Interviewer: The target is the co-chaperone DjlA N-terminal domain-containing protein from Actinomycetes, with this sequence: MIFYTDEESRTLRTAVYGAMLLVSHADPGPVLEERFAGLRALTHLSHDLRVVLGAARPSVPAGTDEEIEPVVLEALRSTMKTLAARSPEDAASFPRAVLAICREVAEADGVVVDAEDAMVARIEGALVI

The starting minibinder is: GLSEEELERLKAEVPPEVLEIFVNFLEVYYDELDRRVAAGGDPEEARRIRRENIRSLAEFLAELRAEAAQ

Structure prediction before any mutation:
Amino acid sequence: MIFYTDEESRTLRTAVYGAMLLVSHADPGPVLEERFAGLRALTHLSHDLRVVLGAARPSVPAGTDEEIEPVVLEALRSTMKTLAARSPEDAASFPRAVLAICREVAEADGVVVDAEDAMVARIEGALVI
Amino acid sequence: GLSEEELERLKAEVPPEVLEIFVNFLEVYYDELDRRVAAGGDPEEARRIRRENIRSLAEFLAELRAEAAQ
Repeated sequence: MIFYTDEESRTLRTAVYGAMLLVSHADPGPVLEERFAGLRALTHLSHDLRVVLGAARPSVPAGTDEEIEPVVLEALRSTMKTLAARSPEDAASFPRAVLAICREVAEADGVVVDAEDAMVARIEGALVI
Repeated sequence: GLSEEELERLKAEVPPEVLEIFVNFLEVYYDELDRRVAAGGDPEEARRIRRENIRSLAEFLAELRAEAAQ
């Protein structure tokens, strides 16, 4: 239905997978029973967006969280602009879906630390446009 | 791998594209875990967990794709 350019698709993947990675940083080694964290929250994304997220390997840069975070936050902001222009329905629902995904990832080990809460807040700030 | 109960639940509850996203995230996450473990952890245990989890879910996805092609 809605088709995104290759650049828009890569930016969307960087935004979502990068956000999940940044939030998960404090919990090394999730076990098998926790691997389903976030799956339910992904269903809040539209079908078109889920197809884009699944279609190719994520483009999250290697590096420290300090190096990765600005890239991910800019990808989130850029994705919001793209969605606002192309799919107002997705632009309205995407912030809630991303935050729900990030919260499920943060809770995967049963403990949410202050650093994860602060990261989720910065992600939320990037989604406000 | 995944138990038969877990596999049946995944088939009933989760669209195939969501499972693709999950496998993609596991690869990103376990690449990051390997990097962090190299800084001070047990790299053999982290690599074993990574291979087992990703292989098991990848086999499940291959089954779903094969059934859909029928």

Designer: Every structure and binding outcome we discuss is a computed prediction, not a measurement.

Interviewer: What happens with Glu17 to Gln, in the binder's second helix?

Designer: It gives a predicted loss, so Glu stays. Glu17 hydrogen-bonds to target His47 and forms a salt bridge with target Arg50, while the variant has no reliable placement on the target. Gln is similar in size but neutral, so the missing charge is a plausible cause.

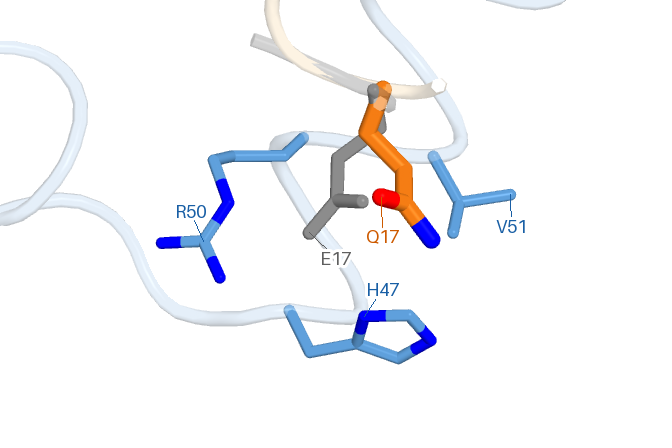
Binder Glu17 to Gln near target His47, Arg50 and Val51, with the old side chain gray, the new one orange and target residues blue. Throughout, dashed lines are the polar contacts of just the one model drawn; only those that persist from model to model count as bonds in the text.

Interviewer: And Leu33 to Met, further along that helix?

Designer: Predicted affinity is about the same, and Leu remains. Leu33 has no consistent partner, whereas Met reaches target Ala26, Asp27 and Pro28. However, binder Tyr29 loses its hydrogen bond to the backbone of target Gly29, and binder Arg36 shifts its packing from target His25 to Ala26. These changes may cancel out.

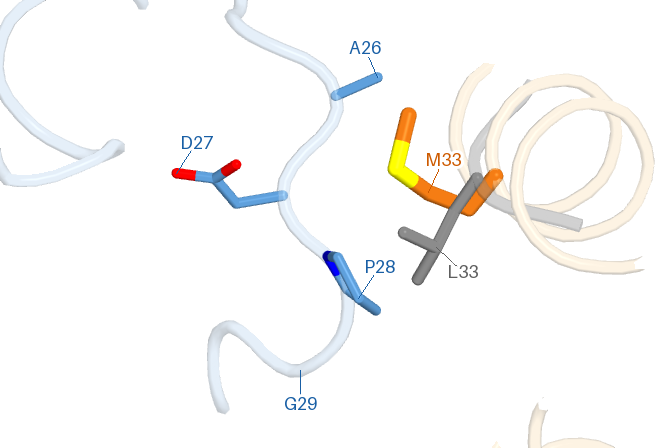
Binder Leu33 to Met, with target Ala26, Asp27, Pro28 and Gly29.

Interviewer: What about Phe25 to Leu, in the middle of the second helix?

Designer: That is expected to reduce affinity, so it is dropped. The Phe ring lies against target Tyr17 and Met20, and with Leu the binding arrangement becomes uncertain. Leu is still hydrophobic, which suggests this spot needs the size or flat face of a ring.

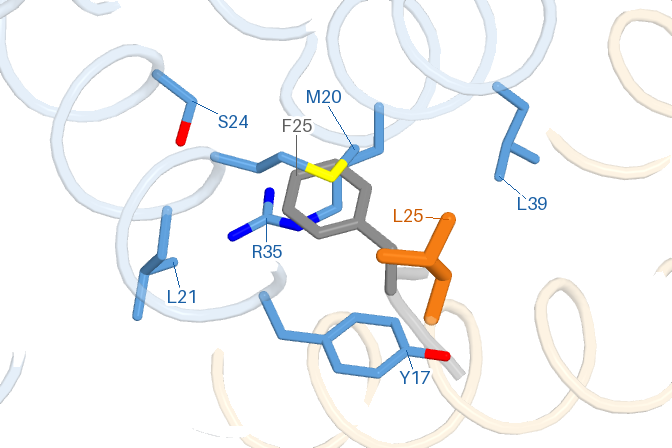
Binder Phe25 to Leu among target residues including Tyr17, Met20 and Leu39.

Interviewer: How does a variant fare that combines Val18 to Phe in the second helix with Asn53 to Leu and Ala58 to Met in the third?

Designer: It brings a predicted gain and becomes the working design. Val18 touches target Leu39 and Leu42, while the larger Phe spans Leu42, Thr43 and Arg50. Leu53 finds a hydrophobic partner in target Phe36, where Asn has no lasting contact. Position 58 engages the target in neither form.

The binder also shifts. Its Glu20 now meets target Gly54, its Phe25 target Leu39, and its Val28 target Tyr17. Its Leu10 leaves target Phe36, and its Glu17 gives up the salt bridge to target Arg50. Better hydrophobic packing may outweigh those losses, but no single substitution can take the credit.

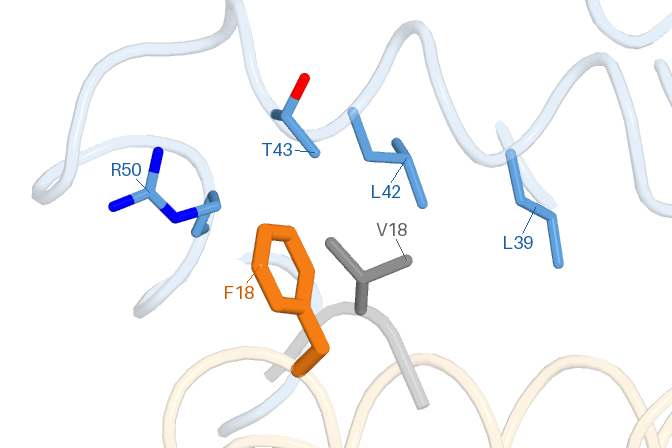
Binder Val18 to Phe, with target Leu39, Leu42, Thr43 and Arg50.

Interviewer: From that working design, what does Glu20 to Gln do in the second helix?

Designer: The prediction is essentially unchanged, and Glu is kept. Both side chains rest against target Gly54, so the charge here seems to matter little.

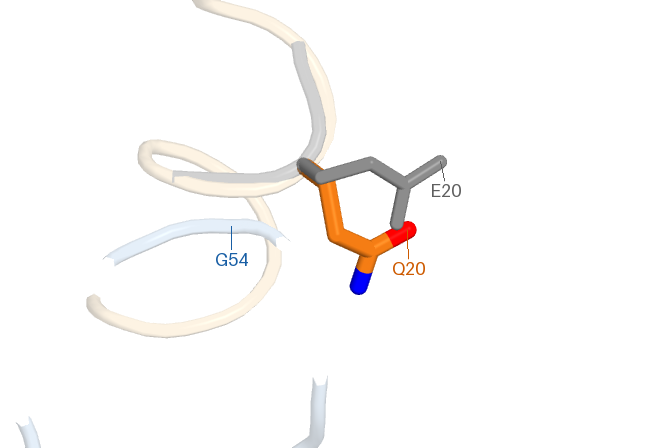
Binder Glu20 to Gln beside target Gly54.

Interviewer: And Asn24 to Trp, one turn along?

Designer: A large predicted loss rules it out. Asn24 nestles against target Tyr17 and Pro58, hydrogen-bonding to Tyr17 and to the backbone of target Leu53 and Ala56. With Trp, no dependable complex emerges. A small amide can both donate and accept hydrogen bonds, and the bulky indole probably neither fits the space nor replaces that network.

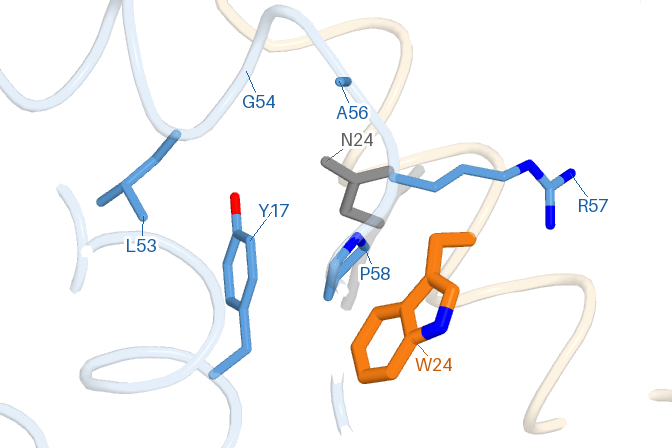
Binder Asn24 to Trp among target residues including Tyr17, Leu53, Ala56 and Pro58.

Interviewer: What comes of Glu27 to Pro, in the same helix?

Designer: It is expected to reduce affinity sharply, so Glu stays. Glu27 lies along target Arg57, whereas the variant cannot be placed with confidence. Proline lacks the backbone hydrogen that a helix needs for its hydrogen bonds, so it may distort the main binding helix as well as remove a contact.

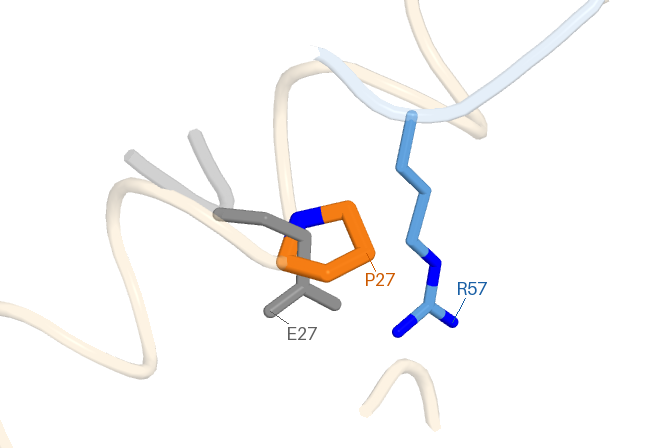
Binder Glu27 to Pro beside target Arg57.

Interviewer: Suppose Leu26 to Ile and Arg35 to Pro in the second helix come together with Glu52 to Pro in the third?

Designer: The predicted loss is large, and none is carried forward. In the working design, Leu26 touches target Phe36, Arg35 only grazes target Leu21, and Glu52 has no regular partner. The variant's contacts are too uncertain to describe. Prolines in both helices could damage the fold, though their effects cannot be separated from that of Ile.

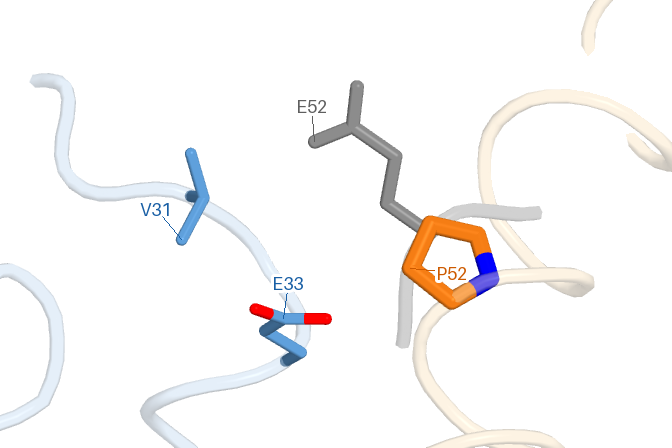
Binder Glu52 to Pro, with target Val31 and Glu33.

Interviewer: What about Leu64 to Phe, in the third helix?

Designer: This is expected to enhance affinity, and it joins the working design. Leu64 sits against target Arg40, while Phe settles against target Thr43. Elsewhere, binder Tyr29 picks up target Phe36. The broader ring may seat the binder better along this target helix.

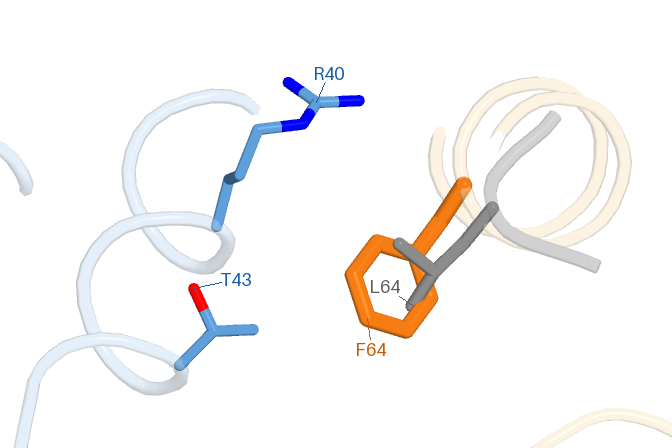
Binder Leu64 to Phe, with target Arg40 and Thr43.

Interviewer: And Gly1 to Met, at the binder's N-terminus?

Designer: It makes no appreciable predicted difference, so Gly remains. Neither residue holds on to the target from this loop. Binder Arg35 loses touch with target Ala62, apparently at little cost.

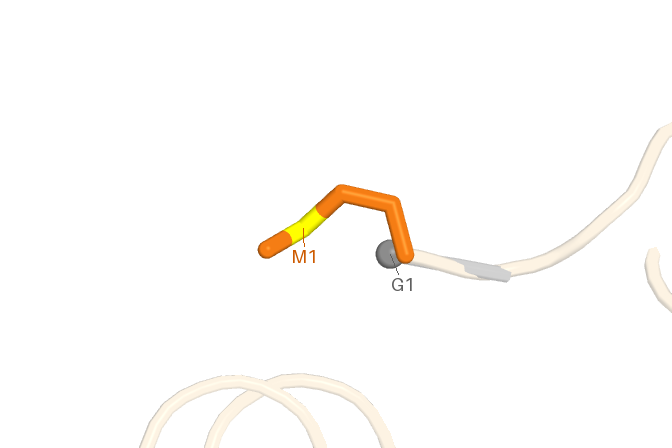
Binder Gly1 to Met, with no target residue close enough to draw.

Interviewer: How does Glu32 to Asp fare, in the second helix?

Designer: The result is a predicted gain, and Asp is carried forward. Both residues lie against target Leu21 and His25 and hydrogen-bond to His25. Farther away, binder Glu67 gains contact with target Arg40, while binder Arg35 parts from target Ala62. The shorter side chain may give up less freedom on binding, but the local contacts do not explain the gain.

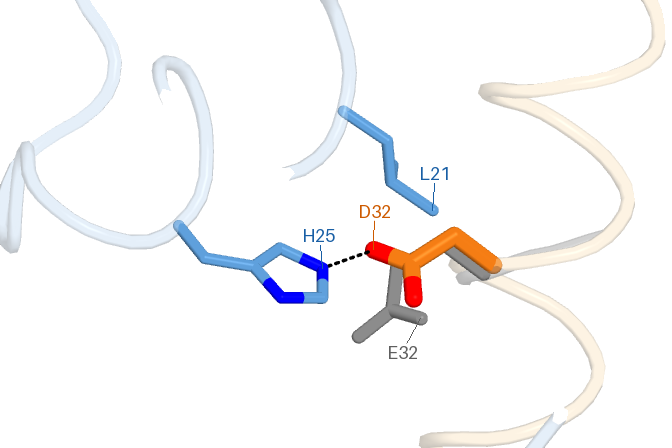
Binder Glu32 to Asp, with target Leu21 and His25.

Interviewer: What does Phe22 to Met do, in that same helix?

Designer: It causes a large predicted loss and is set aside. Phe22 covers target Leu39 and Leu42, but Met keeps only Leu39. Binder Phe25 also loses target Val16, and binder Glu67 loses target Arg40. A rigid ring probably fills this hydrophobic patch and supports its neighbors in a way that flexible Met cannot.

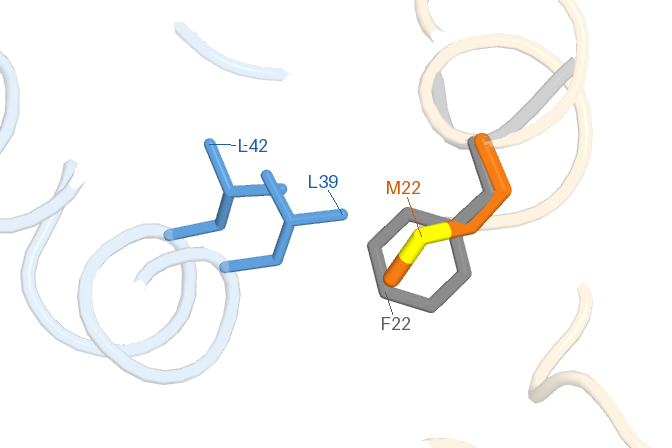
Binder Phe22 to Met, with target Leu39 and Leu42.

Interviewer: And Phe18 to Leu, one turn earlier?

Designer: Leu is expected to reduce affinity, so Phe stays. Where the ring sits against target Leu42, Thr43 and Arg50, Leu only brushes them. Again binder Phe25 loses target Val16, and binder Glu67 loses target Arg40. Reach appears to matter here, which fits a contribution from Phe18 to the earlier combined gain without proving it.

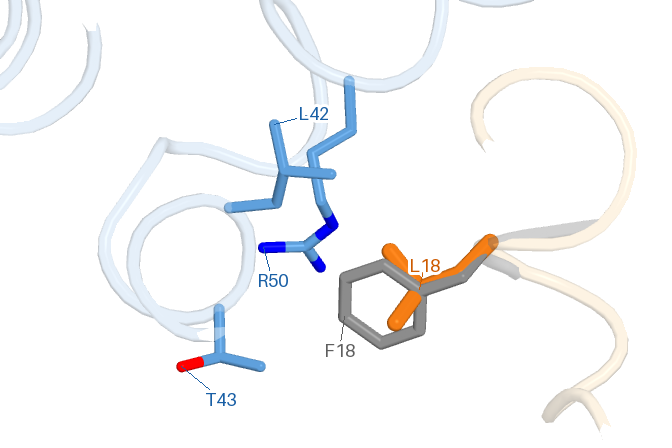
Binder Phe18 to Leu, with target Leu42, Thr43 and Arg50.

Interviewer: What happens with binder Phe25 to Lys?

Designer: The predicted loss is large, and Phe is retained. In the working design, its ring sits among target Val16, Tyr17, Met20, Leu39 and Ile101. Lys keeps Met20 and Leu39 but reaches toward target Arg35, hydrogen-bonding to the backbone of target Glu34, Arg35 and Ala37.

Binder Ile21, Leu26 and Leu53 gain contacts, yet binder Phe18 and Phe22 both lose target Leu42, and binder Val28 loses target Tyr17. The new hydrogen bonds apparently cannot repay putting a charge into a hydrophobic pocket. That fits the milder predicted loss with Leu, which lacks the ring but stays nonpolar.

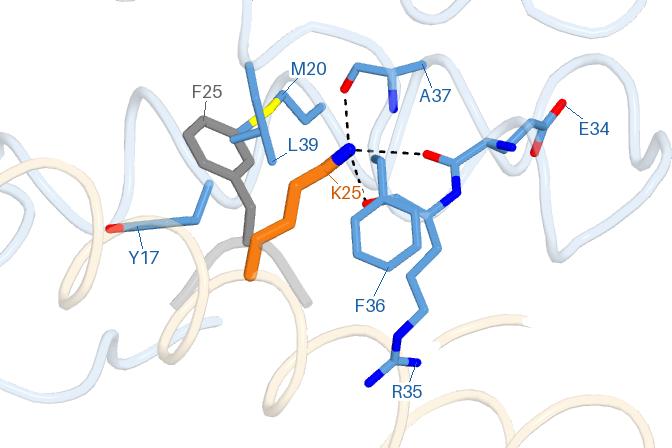
Binder Phe25 to Lys among target residues including Tyr17, Met20, Glu34, Arg35, Ala37 and Leu39.

Interviewer: What about binder Glu20 to Asp?

Designer: That gives a predicted loss, so Glu stays. Both residues touch target Gly54, and the contacts offer no explanation. Since Gln is tolerated here and the shorter Asp is not, length may count for more than charge, or Asp's weaker tendency to form a helix may matter at this position.

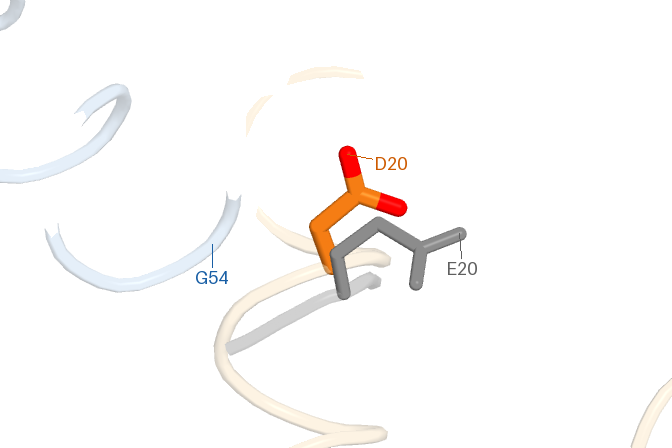
Binder Glu20 to Asp beside target Gly54.

Interviewer: And Arg35 to Tyr, in the binder's second helix?

Designer: Predicted affinity holds about level, and Arg is kept. Arg35 at most skims target Leu21 and Ala62, while Tyr rests on target Ala62 and Gly63. Meanwhile, target Arg40 loses its salt bridge with binder Glu63 and its packing with binder Glu67, which may offset the new contact.

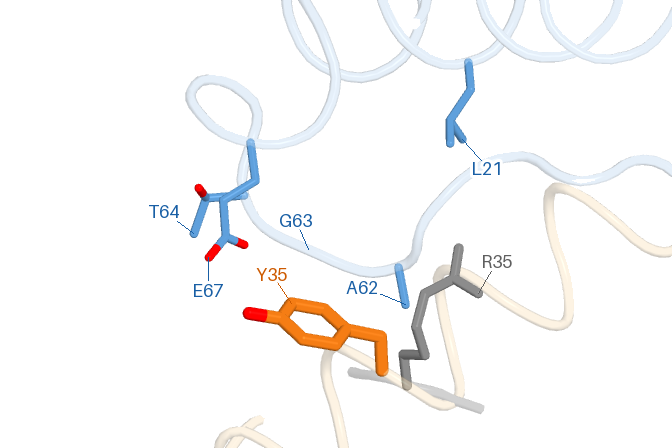
Binder Arg35 to Tyr among target residues including Leu21, Ala62 and Gly63.

Interviewer: Which design comes out best overall?

Designer: The one carrying Val18 to Phe, Glu32 to Asp, Asn53 to Leu, Ala58 to Met and Leu64 to Phe. It shows a large predicted gain over the start, with a confidently modelled interface. Its sequence is: GLSEEELERLKAEVPPEFLEIFVNFLEVYYDDLDRRVAAGGDPEEARRIRRELIRSLMEFLAEFRAEAAQ

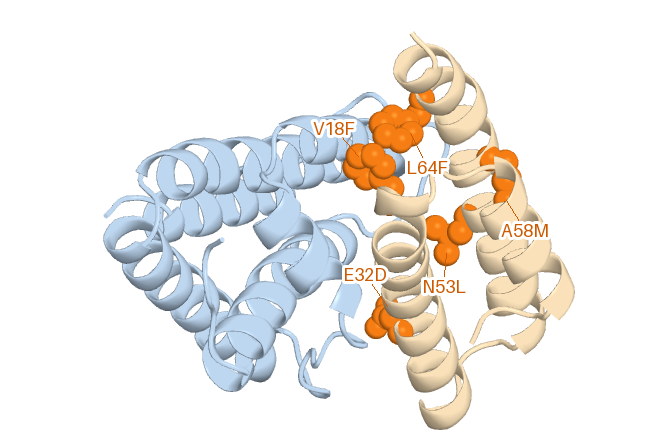
The whole final complex, with the target pale blue, the binder pale orange and side chains that differ from the start as orange spheres.

Interviewer: So what does this target want from a binder?

Designer: The predictions favor an aromatic stripe along the binder's second helix: Phe18 against target Leu42, Thr43 and Arg50, Phe22 over target Leu39 and Leu42, and Phe25 in the pocket around target Tyr17 and Met20. Beside it, they favor a small amide, Asn24, bonding to target Tyr17 and the nearby backbone, a short acid, Asp32, at target His25, and Glu or Gln at binder position 20.

On the third helix, Phe64 is preferred to Leu near target Thr43. Binder Leu53, Leu57 and Phe60 gather around target Phe36, while binder acids pair with target Arg40 and Arg57, though the individual worth of these contacts is not established.

The predictions argue against smaller, more flexible or charged replacements for the stripe's rings, bulk at position 24, Asp at position 20 and proline within the helices. In the starting arrangement, they also disfavor removing the charge from binder Glu17.